An antibody aimed at this site on an mRNA-degrading endonuclease from Chloroflexota faces mixed chemistry: a largely hydrophobic helical stretch lies among loops and strands rich in charged and polar side chains. Burying the first tends to be favourable, while covering the second means replacing the water around them with suitable partners.

Target sequence: MTECPDRGDLITCYFGDTSGHEQSGYRRALVLSPIVINYPSHLAIVCPTTNQKRGYPFEVDIPEGLKVTGVILVNQLRTVDWSSRNVEIIDHLPKYELSKVQSLIAKLIF

Starting antibody Fv: VH: QVQLVQSGAEVKKPGSSVKVSCKASGGSSGAYYYSWVRQAPGQGLEWMGGIVNLAGVINYAQKFQGRVTITADESTSTAYMELSSLRSEDTAVYYCARQDLSRRSNTVMDIWGQGTMVTVSS VL: DIQMTQSPSTLSASVGDRVTITCRASQSVRTKLAWYQQKPGKAPKLLIYKASTLQSGVPSRFSGSGSGTEFTLTISSLQPDDFATYYCQQYSSKPFTFGGGTKVEIK

A model of the two together, with the target as the first chain:
């Protein structure tokens, strides 16, 4: 069942772009945008995760003990239509790691 | 238990406007989506639009775009719907309904106001 | 807009009858479908959401089924309190849209 995702949620979602160099396919992701925006817009801003750590500056480690492992790819943020997809909320990122992601996003955009 | 208490019945002339209020009693300091749904006498239910109380993000049904204004006042836990350029066809009971966005159960409009009768007559 | 077609529009039944009401969406709403009961002069009351999940406090004689475009509300043994009008509503996309209603009357 699809629930409206909230900031900090770790979800499963399908990224349908198979062209270019961006991550595509069925992925786990971190939700960045808050539920108060996501619910009325039907959209959520997310960063995908991967188990293929490369040590790049825009990777944030996912802490031990979560149902999602690996790193968050902060430079691959995108918008998804959570309401038309089979989104499942599977865990929640702790505040410390979420703050690191937010700081990196700030460097990317500001 | 939270109740949605709406403003009282109104009788309006064609061409005027009406503003209906919907107050959440019992306090609520969370993220909520307030919907407005109307029902003409003997007719079905029609969704008009809704608003997220905290962010002020608004959705309008296209049928009402340009005539309806939906607002919320978080300090008083009150949502408002204003319908302008009233016609006799706007005679209906107007309901507010609320959804708690902090709940992951993904419920929809589970708390409803008592309804406000708006009669448009010349 | 997703159109919701509800049938029948009126249904005559006796206490104890099994009542089935159907709702059809013009395009898939997946499981984002709710059922409401409304009595005259009262606000609608949520019965079922997510197509089949019973709202807290609703009697177990009510059940919902379906996904995609076809949905059913069933009352397994009609009680006197169940004579009312029933509406389906999709909440998959805005605008939220309701079926035309099914009035369940005493036979």
């Amino acid at each position: 069942m699809t629930e409206c995702p909230d900031r900090g949620d770790l979800i499963t979602c399908y990224f349908g772009d198979t062209s270019g160099h961006e991550q595509s396919g069925y992925r786990r992701a971190l939700v960045l945008s808050p539920i108060v925006i996501n619910y009325p817009s039907h959209l959520a801003i997310v960063c995908p995760t991967t188990n293929q750590k490369r040590g790049y500056p825009f990777e944030v480690d996912i802490p031990e003990g979560l149902k999602v492992t690996g790193v968050i790819l902060v430079n691959q943020l995108r918008t998804v239509d959570w309401s038309s997809r089979n989104v499942e909320i599977i865990d929640h990122l702790p505040k410390y790691e979420l703050s690191k992601v937010q700081s990196l996003i700030a460097k990317l955009i500001f | 238990q939270v109740q949605l208490v709406q403003s009282g019945a109104e009788v309006k002339k064609p061409g005027s406007s009406v503003k209906v209020s919907c107050k959440a009693s019992g306090g609520s300091s969370g993220a909520y989506y307030y919907s407005w749904v109307r029902q003409a006498p003997g007719q079905g239910l029609e969704w008009m639009g809704g608003i997220v109380n905290l962010a002020g993000v608004i959705n309008y049904a296209q049928k009402f775009q340009g005539r309806v204004t939906i607002t919320a006042d978080e300090s008083t836990s009150t949502a408002y719907m204003e319908l302008s350029s009233l016609r006799s066809e706007d005679t209906a009971v107007y309901y507010c309904a609320r959804q708690d966005l902090s709940r992951r159960s993904n419920t929809v409009m589970d708390i409803w106001g008592q309804g406000t009768m708006v009669t448009v007559s010349s | 807009d997703i159109q919701m077609t509800q049938s029948p529009s009126t249904l005559s039944a006796s206490v104890g009858d099994r009542v089935t009401i159907t709702c059809r969406a013009s395009q898939s709403v997946r499981t984002k479908l709710a059922w409401y009961q409304q009595k005259p002069g009262k606000a609608p009351k949520l019965l079922i959401y997510k197509a089949s999940t019973l709202q807290s406090g609703v009697p177990s004689r009510f059940s919902g089924s379906g996904s995609g475009t076809e949905f059913t509300l069933t009352i397994s043994s009609l009680q006197p309190d169940d004579f009312a009008t029933y509406y389906c509503q999709q909440y998959s996309s805005k605008p939220f849209t309701f079926g035309g209603g099914t009035k369940v009357e005493i036979k």

HC and LC mark the antibody's heavy and light chains, and numbering runs sequentially along each chain. All structures here, and all verdicts on whether binding rises, falls or holds, are computed rather than measured. Each step is made on the working design, the best so far, and compared with it.

Problem: How does HC A31→K, in CDR-H1, affect the predicted favourability of binding?

Solution: It goes up. The starting antibody has no reliable modelled placement, but the variant settles with HC K31 forming a salt bridge to target D6 and lying against target I35 and V36. Lysine plausibly suits this border because it has a charged tip on a hydrocarbon stem. The replacement is kept.

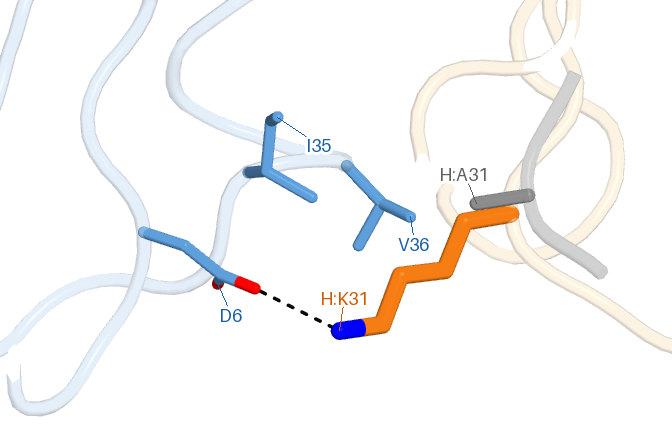
HC A31→K beside target D6, I35 and V36, with the old side chain gray, the new one orange and target residues blue. Throughout, dashed lines are the polar contacts of just the one model drawn; the text counts only contacts that most of the models share.

Problem: Is predicted binding lost with HC R104→Y, in CDR-H3?

Solution: Yes, it declines. The arginine pairs with target D9 and touches target I89, whereas the tyrosine variant cannot be placed with confidence. Losing the positive charge opposite an aspartate is a likely cause. HC R104 stays.

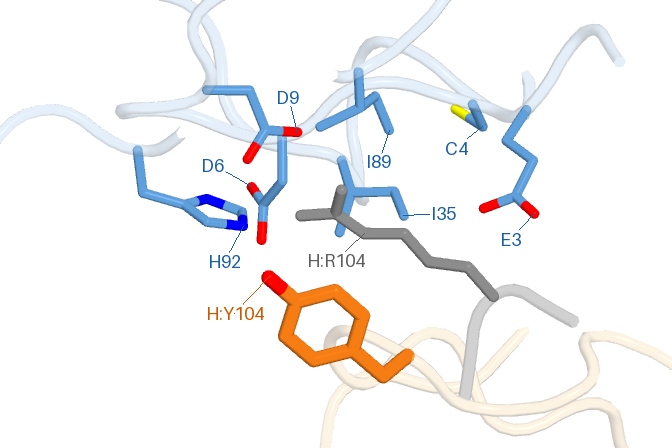
HC R104→Y overlaid on the earlier pose, near target E3, C4, D6, D9, I35 and I89.

Problem: Does LC F96→Q, in CDR-L3, retain, exceed or fall short of the working design's predicted binding?

Solution: It roughly retains it. The phenylalanine only grazes target Y39, while glutamine hydrogen-bonds to it. LC K94 also gains contact with target H42, but HC K31 leaves target I35. These changes may cancel, and the replacement is not adopted.

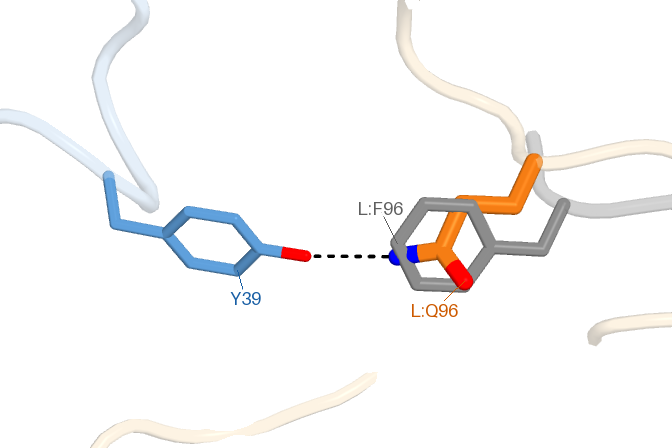
LC F96→Q beside target Y39.

Problem: What is the expected impact of HC T107→I, in CDR-H3, on binding strength?

Solution: It increases. Threonine hardly reaches target Y39, but isoleucine rests against it, probably offering the ring a better nonpolar surface. Nearby, HC L101 meets target V36, HC S105 meets target E3, and HC R104 hydrogen-bonds to the backbone of target C4. HC K31 and R104 lose contact with target I35 and I89, respectively. The isoleucine joins the working design.

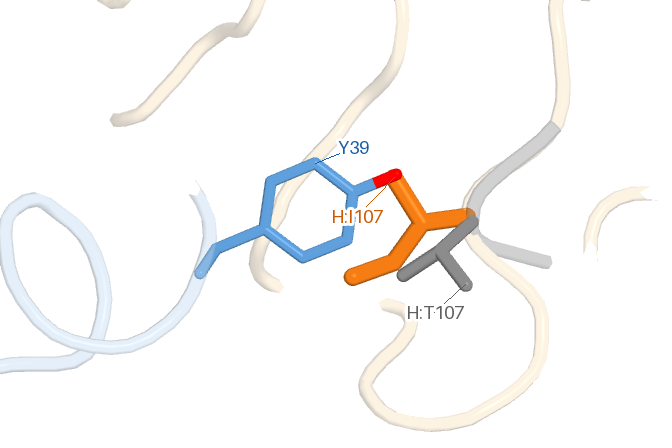
HC T107→I beside target Y39.

Problem: How does the computed favourability of binding respond to LC S93→R, in CDR-L3?

Solution: It is essentially unaffected. Neither serine nor arginine holds a lasting contact with the target, so the added charge appears to go unused in this model. The working design is unchanged.

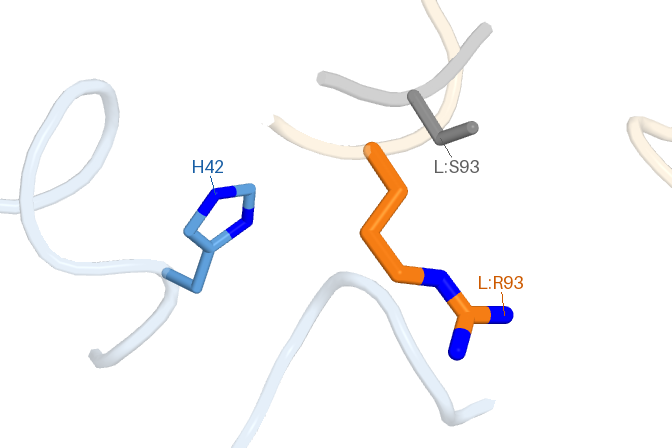
LC S93→R near target H42.

Problem: Does HC S105→P, in CDR-H3, cost any predicted binding?

Solution: No, binding is predicted to improve. Both residues lie against target E3, so the contacts do not explain the gain. Proline restricts the backbone and may help hold the loop in a useful shape. It is carried forward.

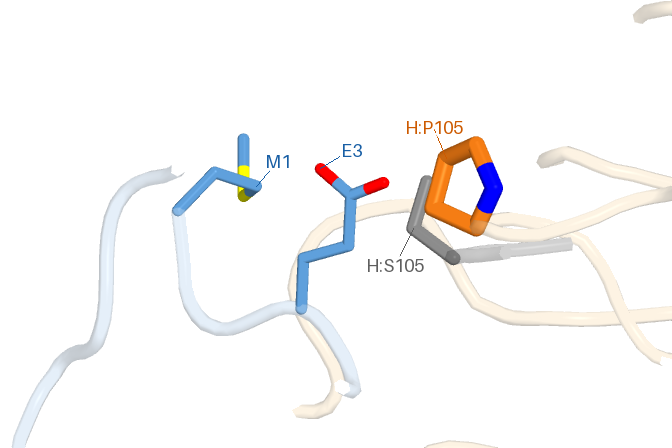
HC S105→P beside target M1 and E3.

Problem: Is HC Q99→L, in CDR-H3, predicted to match, exceed or fall short of the working design?

Solution: It falls short. Leucine presses against target Y39, which glutamine only brushes, and HC N106 gains a hydrogen bond to the backbone of target C4. However, HC I107 and LC K94 lose their hold on target Y39, and HC L101 loses target V36. The new contact seems to come at its neighbours' expense, so glutamine stays.

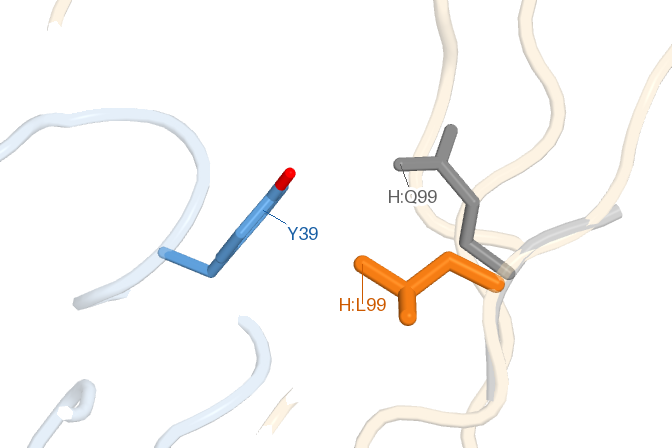
HC Q99→L beside target Y39.

Problem: What do HC I58→T, in CDR-H2, and LC S93→R together do to predicted binding strength?

Solution: It increases. HC position 58 makes no stable target contact with either residue. LC R93, unlike the serine, forms a salt bridge with target D81, hydrogen-bonds to target H42 and S83, and leans on that histidine. LC K94 now bonds to target H42 through its backbone instead of its side chain.

The arginine's contacts look useful, but it made no clear difference alone on an earlier design, and the threonine is never tested alone. The credit belongs to the pair, and both are kept.

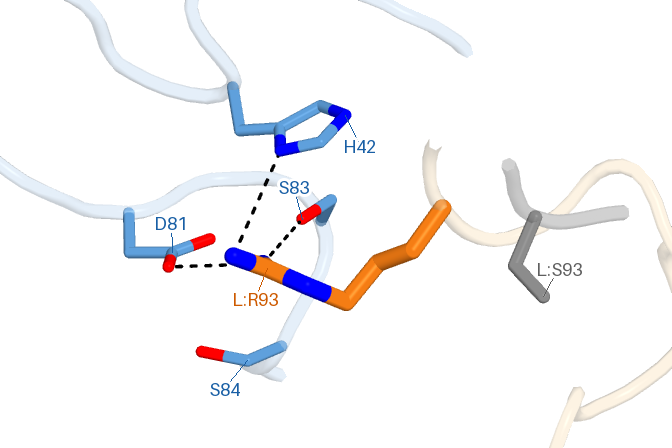
LC S93→R among target H42, D81, S83 and S84.

Problem: How is the modelled favourability of binding affected by the reversal HC P105→S?

Solution: It goes down. Serine actually makes fuller contact with target E3 than proline does here, and HC R104 gains a backbone-to-backbone hydrogen bond with target C4. The contacts again fail to explain the result, leaving loop shape as a plausible reason. Proline remains.

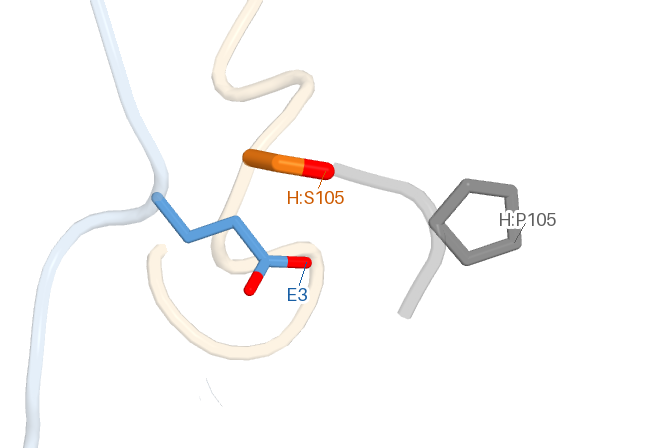
HC P105→S beside target E3, with the earlier binder overlaid on the new pose.

Problem: Is binding predicted to be lost with HC Y33→D, in CDR-H1?

Solution: Yes, it declines sharply. The tyrosine sits against target Y39, and with aspartate no dependable pose emerges. A short, charged side chain is probably a poor substitute for a broad ring beside another aromatic. The replacement is dropped.

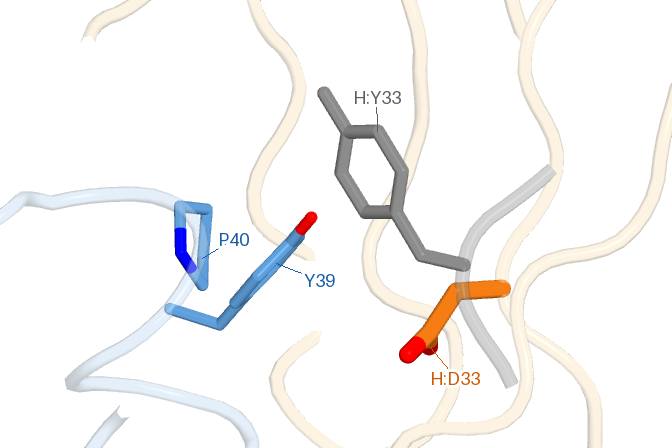
HC Y33→D overlaid on the earlier pose, near target Y39 and P40.

Problem: Does HC L101→S, in CDR-H3, preserve, surpass or fall below the working design's computed binding?

Solution: It falls far below. Leucine also rests on target Y39, and the serine variant has no convincing placement. Small, polar serine presumably leaves that hydrophobic surface poorly covered. Leucine stays.

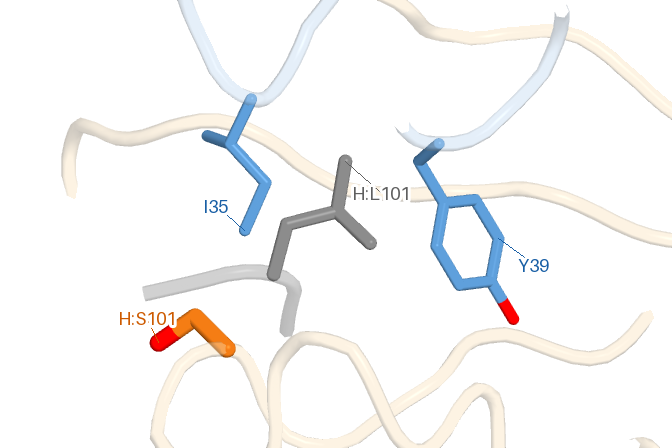
HC L101→S overlaid on the earlier pose, near target I35 and Y39.

Problem: What impact does HC N59→F, in CDR-H2, have on predicted binding strength?

Solution: It decreases greatly. Asparagine both touches target P40 and hydrogen-bonds to its backbone. Phenylalanine cannot make that bond and lies against target H42 instead. This spot appears to need a compact polar partner, and asparagine is retained.

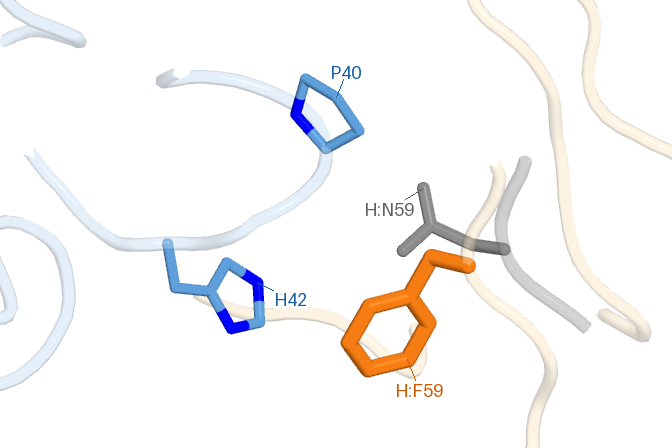
HC N59→F beside target P40 and H42.

Problem: What happens to the computed favourability of binding with HC Y33→R plus HC V57→A, in CDR-H1 and CDR-H2?

Solution: It goes down steeply. The original residues cover target Y39 and P40, respectively, and the variant cannot be positioned reliably. Arginine puts a charge where the ring was, and alanine offers less nonpolar surface. Either or both could be responsible, and neither is kept.

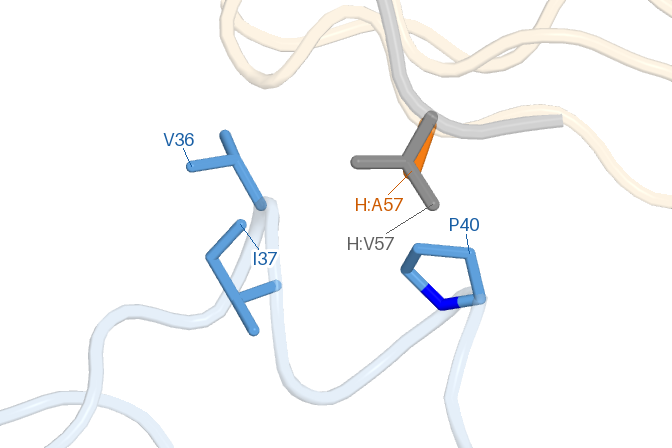
HC V57→A overlaid on the earlier pose, near target V36, I37 and P40.

Problem: Is predicted binding lost with HC L54→V, in CDR-H2, plus HC N106→K, in CDR-H3?

Solution: No, it is gained. Valine nestles against target V36, where leucine had no persistent contact. Lysine finds no steady partner, and the asparagine's backbone hydrogen bond to target E3 disappears. Elsewhere, HC R104 reaches target I35, HC I107 reaches target E3, and LC R30 bonds to the backbone of target S83, while HC K31 loses its salt bridge to target D6.

A snugger helix fit or more positive charge near an acidic region could each help, but their effects cannot be separated. Both replacements go forward.

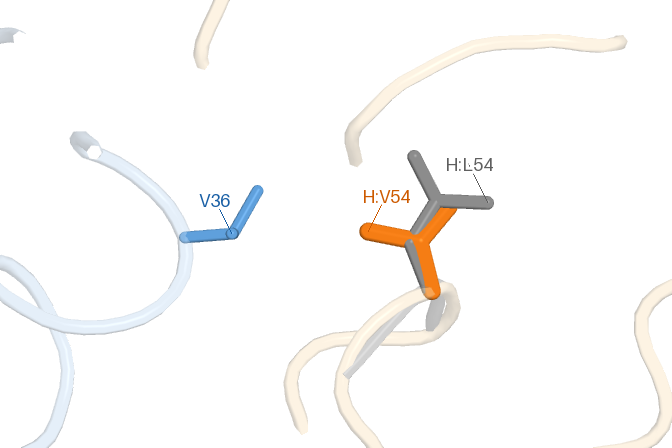
HC L54→V beside target V36.

Problem: Do HC Q99→Y and HC R104→H, both in CDR-H3, together retain, exceed or fall short of the working design's predicted binding?

Solution: They fall far short, leaving no trustworthy pose. In the working design, HC Q99 hydrogen-bonds to target Y39. HC R104 touches target M1, E3 and I35, bonds to the backbone of target C4 and pairs with target D9. Tyrosine may crowd the first spot, and histidine is short and mostly uncharged for the second. The blame cannot be divided, and both are discarded.

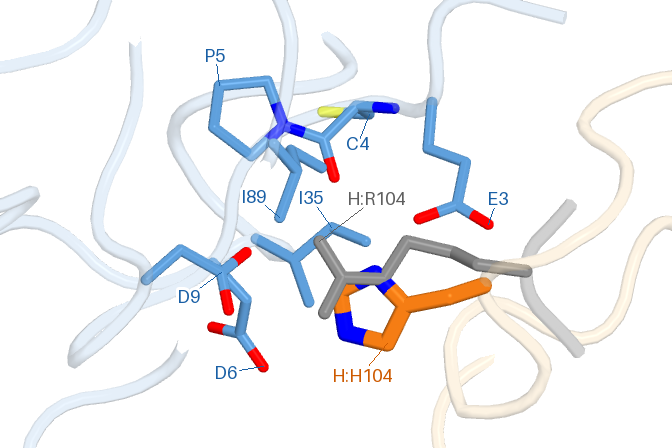
HC R104→H near target E3, C4, P5, D6, D9, I35 and I89.

Problem: How does HC P105→E change the expected binding strength?

Solution: It decreases. Proline touches target M1, and glutamate keeps that contact but also lies against target E3, bringing two negative charges together. HC L101 loses target I35, and HC R104 loses target E3 and I35. Repulsion may add to the cost of giving up proline's rigidity. Proline stays.

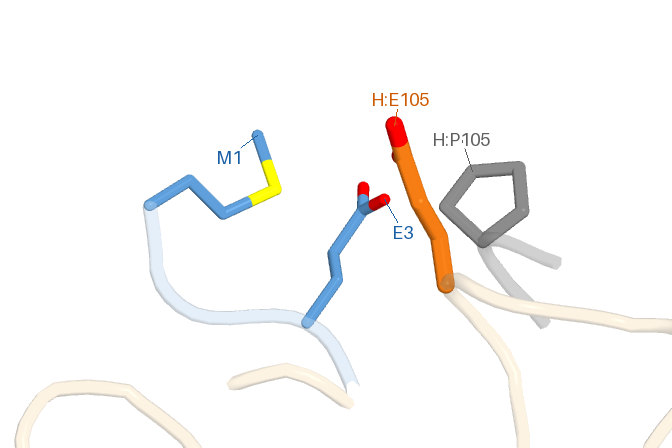
HC P105→E beside target M1 and E3.

The best design overall comes from step 14. It carries HC A31→K, L54→V, I58→T, S105→P, N106→K and T107→I, plus LC S93→R. It is predicted to bind far better than the start, with a confidently modelled interface.

Final sequence: VH: QVQLVQSGAEVKKPGSSVKVSCKASGGSSGKYYYSWVRQAPGQGLEWMGGIVNVAGVTNYAQKFQGRVTITADESTSTAYMELSSLRSEDTAVYYCARQDLSRRPKIVMDIWGQGTMVTVSS VL: DIQMTQSPSTLSASVGDRVTITCRASQSVRTKLAWYQQKPGKAPKLLIYKASTLQSGVPSRFSGSGSGTEFTLTISSLQPDDFATYYCQQYSRKPFTFGGGTKVEIK

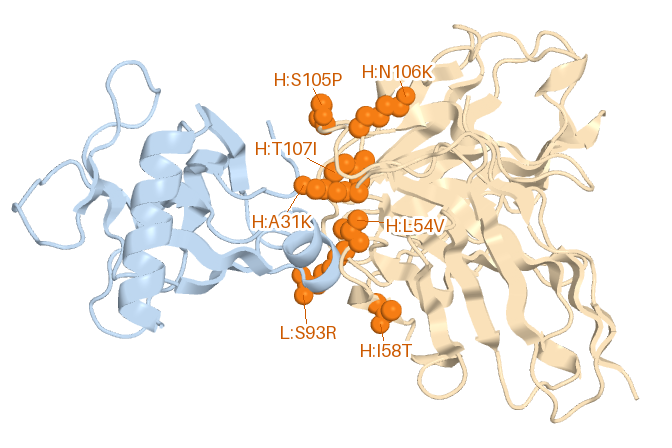
The final complex, with the target pale blue, the binder pale orange and side chains that differ from the start as orange spheres.

The predictions favour a nonpolar cover over the target's helical stretch. HC Y33, L101 and I107 surround target Y39, while HC V52, V54, A55, V57 and the stem of K31 cover target V36 and P40 between them. Within that cover, they favour polar amides: HC Q99 bonding to target Y39, and HC N59 to the backbone of target P40.

Around the edge, they favour long, positive side chains. HC R104 pairs with target D9, LC K32 with target E3 and LC R93 with target D81, while LC K94 and R30 hydrogen-bond to the target's backbone. Proline is preferred at HC 105, possibly for its stiffness.

They argue against charged or small polar residues in place of HC Y33 or L101, hydrophobic substitutes for HC Q99 or N59, giving up the arginine at HC 104, and placing an acid beside target E3.